Scientist: The target is the MATH domain of the TNF receptor-associated factor family protein DDB_G0290971 from Dictyostelium discoideum: KNSIIFATFSTHKLKRVNEGISTVPLDVGNNKFKLTLYPNGYDESNKGNISAYLYRVSINEPAVKVSFTFVFNNQDSRKNRTYRIQEYTFNGGATSGWGYPKTLKTVDVDSANGWLTDEDKLVIGLRI

The starting binder is this nanobody, numbered sequentially along its chain: EVQLVESGGGLVQPGGSLRLSCAASGRTSRIEAVGWFRQAPGKGRELVASINVNFGWTYYPDSVEGRFTISRDNAKRMVYLQMNSLRAEDTAVYYCAAIRRHSESNTYEYWGQGTQVTVSS

Co-folded model of the target and the binder:
């Protein structure tokens, strides 16, 4: 129940505002979710920031209230950043998402600042 | 504000096809997903297809799987429902509806006025 799901992202492929990259569906109980990053923000007001959103894609399932945390992993674990959402309801019959419009600044995400692995991937943990 | 207008309904014989259109206007960049619902007389509204307009993720219930296809043309601000192999039980008023991006309610908030589809001999 206290599991964490890790996803890796190649942020160098997406440079435009509103350009997102999503995981494959992640199983959480009877529900399926996708973790989506917008490496340069989901809209113009968030340009230059990584937006992070959790989307529920199992829309035939009943509404579910969840708390979840995005954990942005740094090579120095003391620099990890966490973004918590408490008690958000994902309603049935809709592909919807919730998250943080601004997390890390896009320009800060590089190997020198410890945000990328040796394979140039950003690693995000989802605790849900 | 977002406004949605359906078109393309009509009378069709069983086994026939129709293509419904949903035209969106206003602040359409605020739309995350569009769904097609139908409501037969005396029944509640039923979701028959949905699409996330930003990622193209689609969903269909079993009752229409393989017969209905939802698609989008974001440049034209259009969402379409292609309905094939129509049956009498598909007779209903069809509505398009939209979910706003980043809405705390995450429900279908914008609705068209509907277009009638009648499948009969």
């Amino acid at each position: 129940k206290n599991s964490i799901i890790f996803a890796t992202f190649s942020t160098h492929k997406l440079k435009r505002v509103n350009e997102g990259i999503s995981t494959v569906p992640l199983d959480v109980g009877n529900n399926k979710f996708k973790l989506t990053l917008y490496p340069n923000g989901y809209d113009e007001s968030n340009k230059g920031n990584i937006s992070a959103y959790l989307y529920r894609v199992s829309i035939n399932e009943p509404a579910v209230k969840v708390s979840f945390t995005f954990v942005f992993n740094n090579q120095d674990s003391r620099k990890n950043r966490t973004y918590r959402i408490q008690e958000y309801t994902f309603n049935g019959g809709a592909t919807s998402g919730w998250g943080y419009p601004k997390t890390l600044k896009t320009v800060d995400v590089d190997s020198a600042n410890g945000w990328l692995t040796d394979e140039d991937k950003l690693v995000i943990g989802l605790r849900i | 504000e977002v406004q949605l207008v359906e078109s393309g309904g009509g009378l069709v014989q069983p086994g026939g096809s129709l293509r419904l259109s949903c035209a969106a206007s206003g602040r359409t960049s605020r739309i995350e997903a569009v769904g097609w619902f139908r409501q037969a007389p005396g029944k509640g509204r039923e979701l028959v297809a949905s699409i996330n307009v930003n990622f193209g993720w689609t969903y269909y219930p079993d009752s229409v799987e393989g017969r209905f296809t939802i698609s989008r043309d974001n440049a034209k601000r259009m969402v379409y429902l292609q309905m094939n192999s129509l049956r009498a039980e598909d007779t209903a008023v069809y509505y398009c509806a939209a979910i706003r991006r980043h809405s705390e309610s995450n429900t279908y908030e914008y609705w068209g006025q509907g277009t009638q589809v009648t499948v009969s001999s």

Colleague: Every structure and binding effect we discuss is inferred by computation, not observed.

Scientist: The first candidate has valine in place of the binder's Ile99 and tyrosine in place of Asn106, both in CDR3. Ile99 rests on target Ala94, while Asn106 meets target Tyr88 and hydrogen-bonds to the Thr89 backbone. Would these replacements improve the binder?

Colleague: Probably not; it looks far worse, with no reliable bound arrangement. Tyrosine may be too bulky there, though the shorter valine could also contribute.

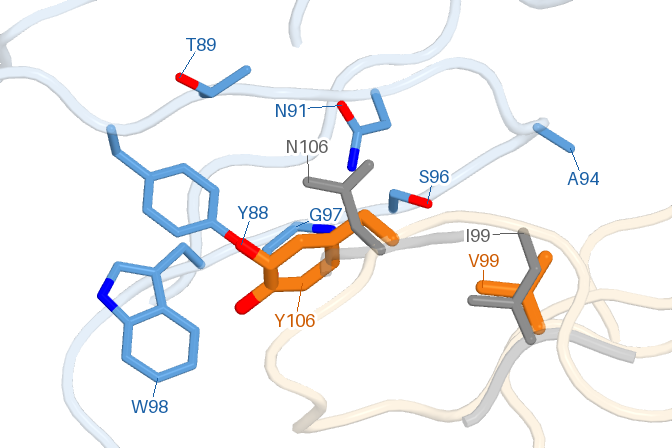
Tyrosine at 106 and valine at 99 near target Tyr88, Thr89 and Ala94, with old side chains gray, new ones orange and target residues blue. Here and below, any dashes link polar atoms that lie close in one sampled model; the text goes by what most predictions agree on, which may be fewer bonds.

Scientist: In CDR2, take methionine in place of Ser50, which grazes target Ile59 and Thr95, and asparagine in place of Tyr59, which lies against target Ile59 and hydrogen-bonds to Asn60. How does that fare?

Colleague: Far worse in the prediction, which cannot place it dependably. Asparagine offers little surface for the target's isoleucine, and methionine may crowd the site.

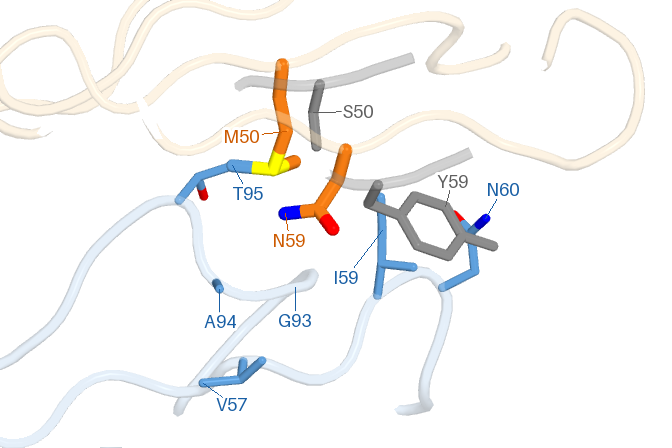
Asparagine at 59 and methionine at 50, with target Ile59, Asn60 and Thr95.

Scientist: CDR1's Glu32 touches and hydrogen-bonds to target Tyr55. Can arginine in place of Glu32, with phenylalanine in place of Tyr59, the partner of target Ile59 and Asn60, be considered beneficial?

Colleague: No, it is predicted to be strongly detrimental, leaving the binding mode uncertain. One replacement reverses a charge and the other removes a hydroxyl; either could matter.

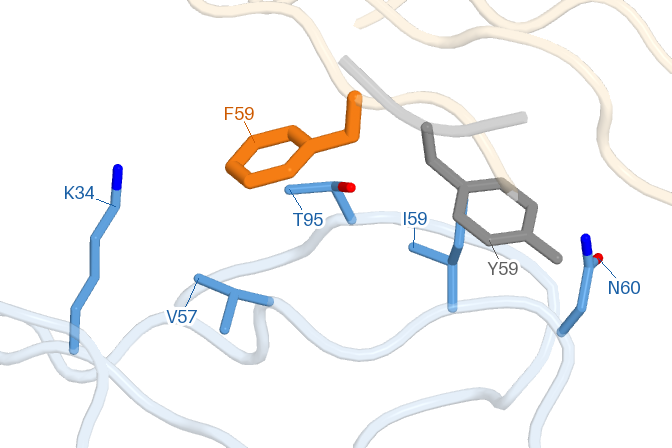
Phenylalanine at 59, with target Val57, Ile59 and Asn60.

Scientist: CDR2's Phe55 covers target Gly20, Thr36, Tyr38 and Tyr55. CDR3's His102 contacts and hydrogen-bonds to target Tyr42 and Tyr53. Would glutamine in place of Phe55 and glycine in place of His102 help?

Colleague: Probably not; it looks far worse, and no trustworthy complex emerges. The target's tyrosines plausibly favor more hydrophobic cover than glutamine or glycine gives.

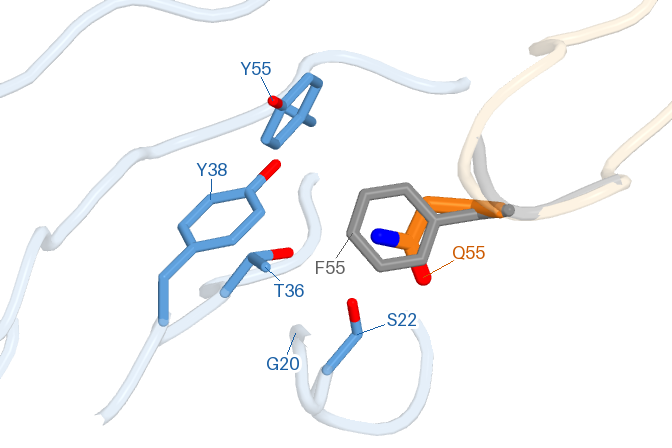
Glutamine at 55, overlaid on the earlier design's pose, with target Thr36, Tyr38 and Tyr55.

Scientist: How about valine in place of His102, beside those same target residues, Tyr42 and Tyr53, with serine in place of Thr107, which brushes target Asn91?

Colleague: It is predicted to fare worse, without a dependable placement. Valine lacks histidine's ring and hydrogen bonding, a likelier cause than the modest change at 107, though neither appears alone.

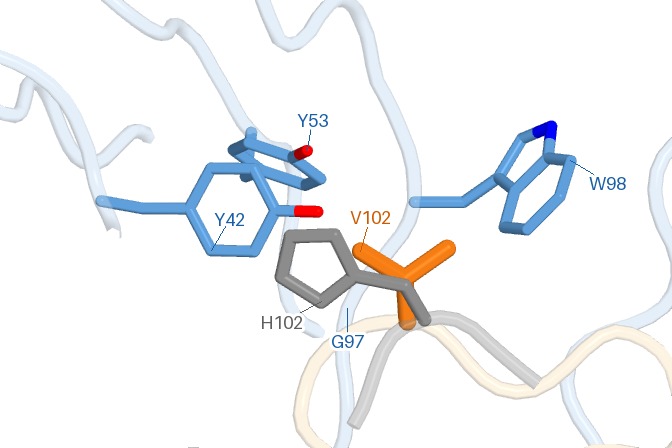
Valine at 102, with target Tyr42, Tyr53 and Trp98.

Scientist: Next is leucine in place of Phe55, over target Tyr38 and Tyr55, and leucine in place of CDR3's Tyr108, which touches target Ala94 and hydrogen-bonds to the Gly93 backbone. Is that beneficial?

Colleague: No, it is computed to be highly detrimental, and its position is unresolved. Leucine cannot supply Tyr108's hydroxyl, which may explain it, but the two replacements are entangled.

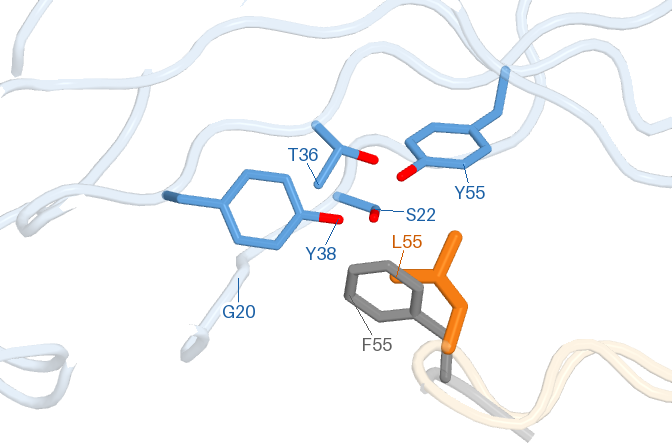
Leucine at 55, overlaid on the earlier design's pose, with target Thr36, Tyr38 and Tyr55.

Scientist: Would serine in place of CDR1's Ala33, which skims target Thr95, and arginine in place of CDR3's Glu104, which leans on target Trp98, make the binder better?

Colleague: Probably, yes, and this becomes the working design. Ser33 hydrogen-bonds to the target's Thr95 backbone, Arg104 lies against both Tyr88 and Trp98, and the binder's His102 gains contact with target Tyr38. Serine adds a hydroxyl with little bulk, and arginine's flat, positive tip suits aromatic rings, so either may contribute.

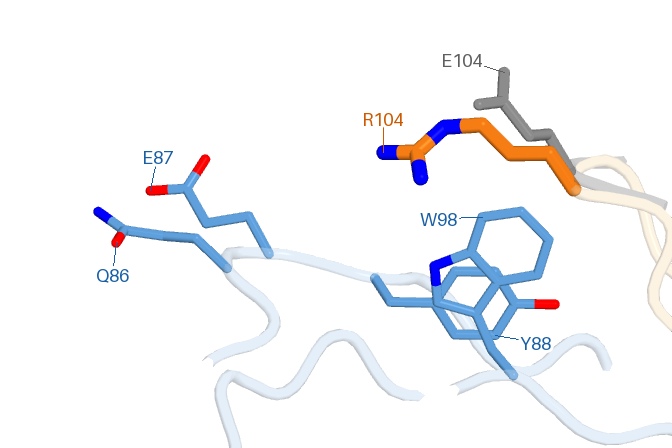
Arginine at 104, with target Gln86, Glu87, Tyr88 and Trp98.

Scientist: Glu32 now just rests against target Tyr55, and the backbone of CDR3's Ser105 hydrogen-bonds to target Asn91. How does methionine in place of Glu32, with threonine in place of Ser105, compare?

Colleague: It is predicted to fare far worse, with no convincing fit. Methionine removes a charge, and threonine's branch might strain the loop, but the cause is unclear.

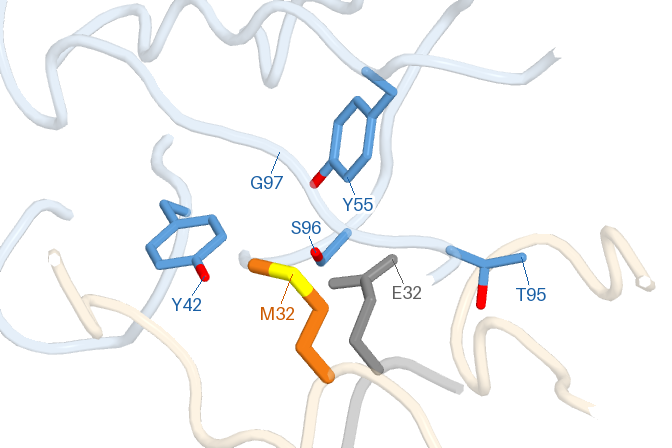
Methionine at 32, with target Tyr55, Thr95 and Ser96.

Scientist: Is there a benefit from aspartate in place of Glu32, next to target Tyr55, and methionine in place of CDR3's Ser103, whose backbone bonds to target Tyr88?

Colleague: No, the predicted effect is detrimental. Asp32 trades target Tyr55 for Ser96 and a bond to the Gly97 backbone, perhaps because it is shorter. Met103 keeps the backbone bond, and binder Asn52 gains one to target Thr95. However, the binder loses Trp57's contact with target Thr95, Arg101's bond to Tyr38 and Ser105's to Asn91, suggesting a less favorable seating.

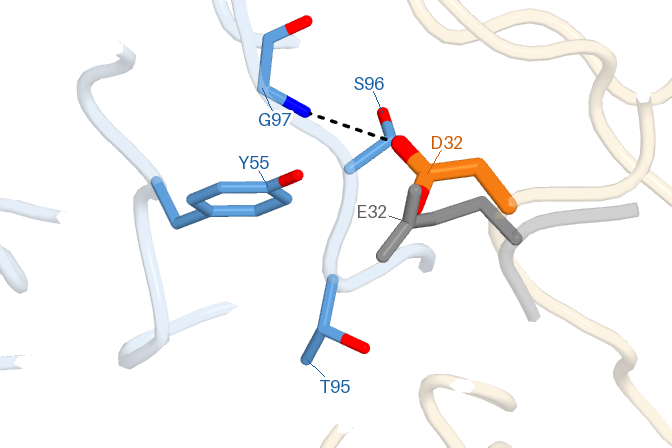
Aspartate at 32, with target Tyr55, Ser96 and Gly97.

Scientist: Would aspartate in place of Glu32 help alongside glycine in place of His102? Both currently meet target Tyr55, and His102 also touches Tyr38, Tyr42 and Tyr53.

Colleague: Probably not; it looks far worse and cannot be positioned reliably. Glycine would leave that aromatic cluster without a partner, consistent with the other candidates lacking His102.

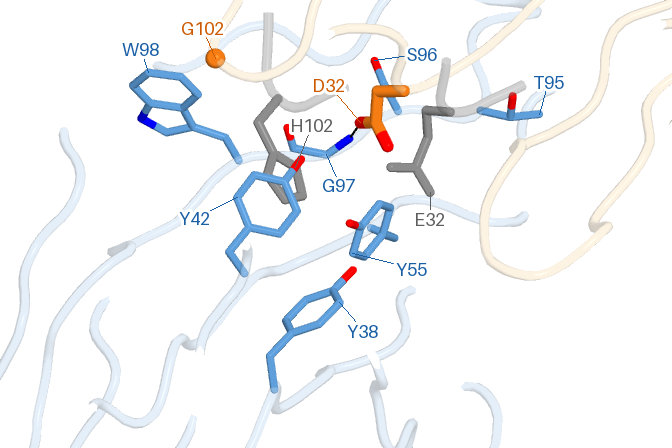
Glycine at 102 and aspartate at 32, with target Tyr38, Tyr42 and Tyr55.

Scientist: CDR3's Arg101 hydrogen-bonds to target Asn18, Tyr38 and the Tyr42 backbone, while Asn106 now bonds to target Tyr88, Thr89 and Asn91. How does asparagine in place of Arg101, with aspartate in place of Asn106, fare?

Colleague: Far worse by prediction, with no credible complex. Asparagine lacks arginine's reach, and aspartate might put an unwelcome charge near the target's backbone carbonyls.

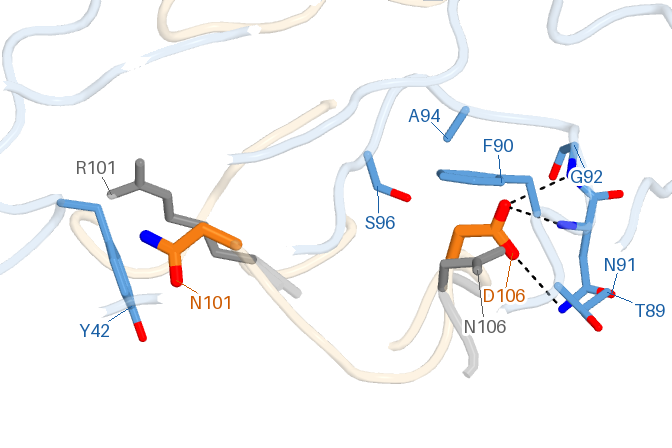
Aspartate at 106 and asparagine at 101, with target Tyr42, Thr89 and Asn91.

Scientist: Can proline in place of Arg101, giving up those bonds, and serine in place of Arg104, which spans target Tyr88 and Trp98, count as beneficial?

Colleague: No, they are expected to be detrimental. Pro101 touches target Tyr42, Ser104 keeps only Trp98, and binder Glu32 regains its bond to target Tyr55. That presumably does not make up for the reach of the arginines.

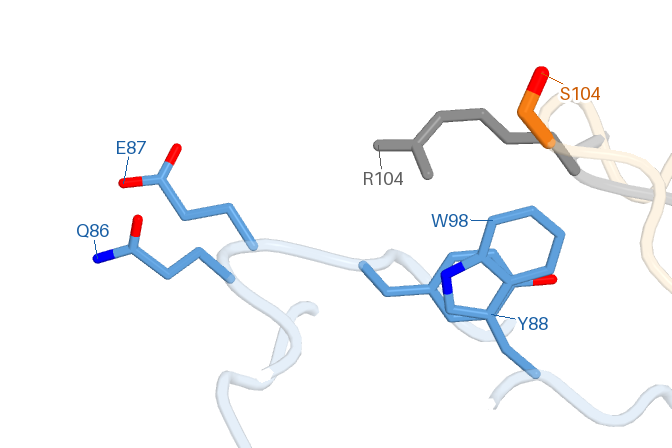
Serine at 104, with target Glu87, Tyr88 and Trp98.

Scientist: Would histidine in place of Arg104, on target Tyr88 and Trp98, and glycine in place of Ser105, backbone-bonded to target Asn91, be an improvement?

Colleague: Probably not; it looks far worse. His104 keeps both rings, and Gly105 bonds to target Tyr88 as well as Asn91. Binder Glu32, Asn52 and Arg101 also gain contacts, while His102 loses target Tyr38 and Tyr55, and Asn106 loses Thr89. These exchanges don't explain so large a drop; lost charge or a looser loop might.

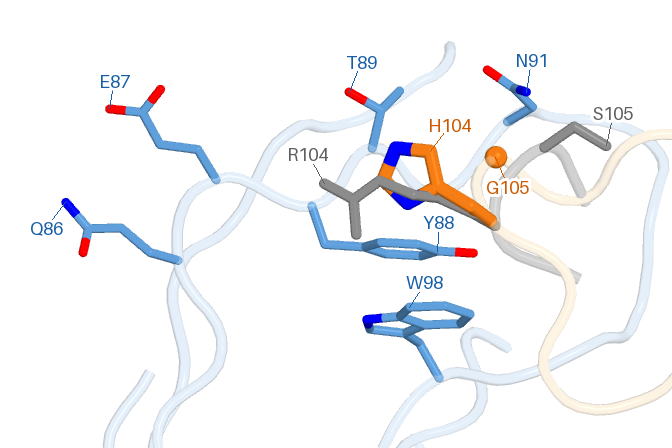
Histidine at 104 and glycine at 105, with target Tyr88, Asn91 and Trp98.

Scientist: How does the binder fare with glycine in place of Ser50, at the fringe of target Ile59, and glycine in place of Phe55, over target Gly20, Thr36, Tyr38 and Tyr55?

Colleague: Far worse, predictions suggest, with no settled binding mode. The replacements strip away hydrophobic cover and may make CDR2 too flexible.

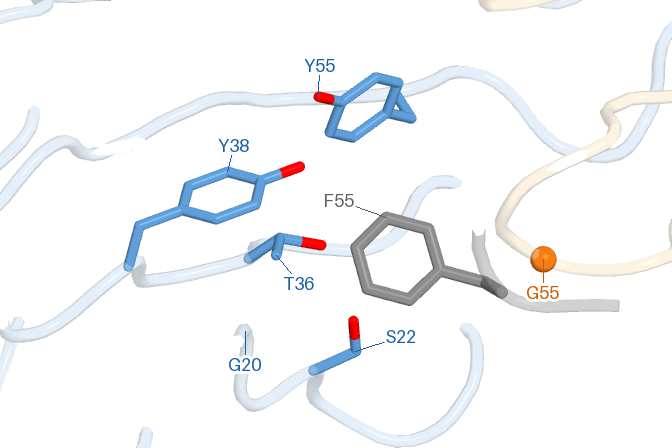
Glycine at 55, with target Gly20, Thr36, Tyr38 and Tyr55.

Scientist: Is phenylalanine in place of Ser50, near target Ile59, beneficial with asparagine in place of Arg101, the partner of target Asn18, Tyr38 and Tyr42?

Colleague: No, the pair is predicted to be severely detrimental, and its placement is doubtful. A ring may not fit at 50, and asparagine again shortens the reach at 101.

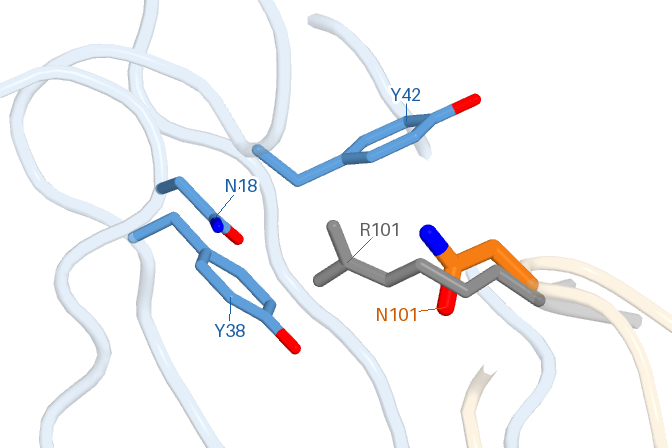
Asparagine at 101, overlaid on the earlier design's pose, with target Asn18, Tyr38 and Tyr42.

Scientist: Would threonine in place of Arg101, with those same partners, and leucine in place of Asn106, bonded to target Tyr88, Thr89 and Asn91, make it better?

Colleague: Probably not; it looks far worse, with no dependable bound structure. Threonine is short, and leucine may fit poorly in this polar corner.

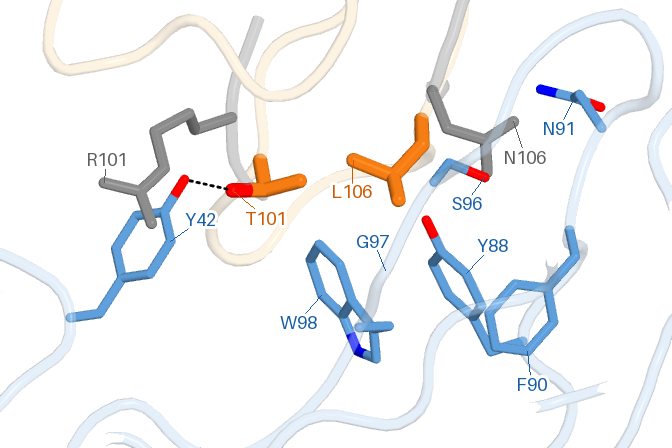
Leucine at 106 and threonine at 101, with target Tyr42, Tyr88 and Asn91.

Scientist: How does leucine in place of Phe55, on the target's Tyr38 and Tyr55 patch, fare with glycine in place of Asn106, bonded around target Asn91?

Colleague: Far better in the prediction, making it the working design. Leu55 keeps both tyrosines, while Gly106 only grazes target Tyr88, Asn91 and Ser96. Binder Glu32 bonds to target Tyr55 and Asn54 to Asn18, and Ile99 reaches Ser96. Binder Arg101 loses target Tyr38, and His102 loses Tyr38 and Tyr42. Glycine may let CDR3 settle more comfortably, though neither replacement is isolated. Leucine at 55 is evidently tolerated here, which casts suspicion on position 108 in the earlier leucine pair.

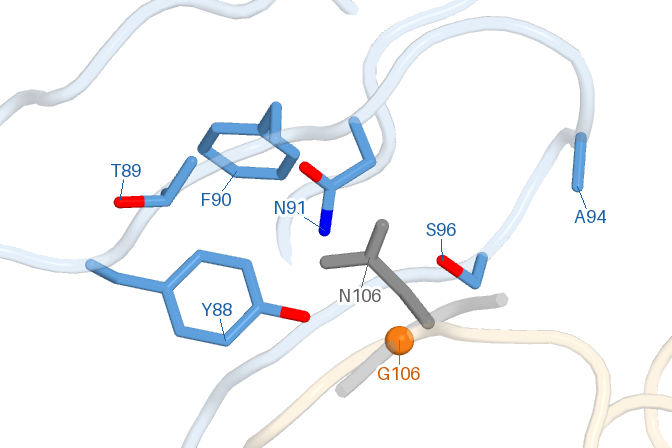
Glycine at 106, with target Tyr88, Asn91 and Ser96.

Scientist: Which design is best overall?

Colleague: That one, carrying Ser33, Leu55, Arg104 and Gly106. It is predicted to be far better than the start, with a confidently modelled interface: EVQLVESGGGLVQPGGSLRLSCAASGRTSRIESVGWFRQAPGKGRELVASINVNLGWTYYPDSVEGRFTISRDNAKRMVYLQMNSLRAEDTAVYYCAAIRRHSRSGTYEYWGQGTQVTVSS

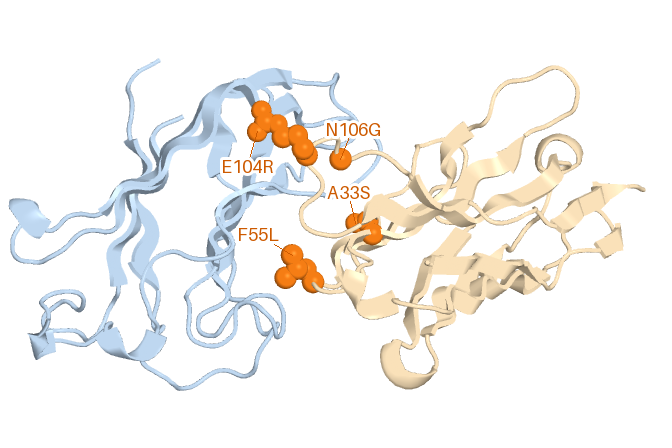
The final complex, with the target pale blue, the binder pale orange and side chains that differ from the start as orange spheres.

Scientist: So what does this target want from a binder?

Colleague: The predictions favor hydrophobic and aromatic cover from CDR2: Leu55 on target Tyr38 and Tyr55, Trp57 across target Lys34, Tyr55, Val57 and Thr95, and Tyr59 on target Ile59 and Asn60. In CDR3 they favor His102 among target Tyr53, Trp98 and Pro101, and long, positive side chains at 101 and 104. Arg101 reaches target Asn18 and Tyr42, while Arg104 covers Tyr88 and Trp98 and bonds to the Gln86 and Glu87 backbone.

Polar anchors complete the interface: Glu32 to target Tyr55, Ser33 and Asn52 to the Thr95 backbone, Tyr108 to the Gly93 backbone, and the backbone at 103 and 105 to target Tyr88 and Asn91.

The predictions lean toward glycine at 106 and against bulk there or at 50, glutamine or glycine at 55, shortening either arginine, and replacing Glu32 or His102. Since every replacement comes paired, these preferences remain inferences.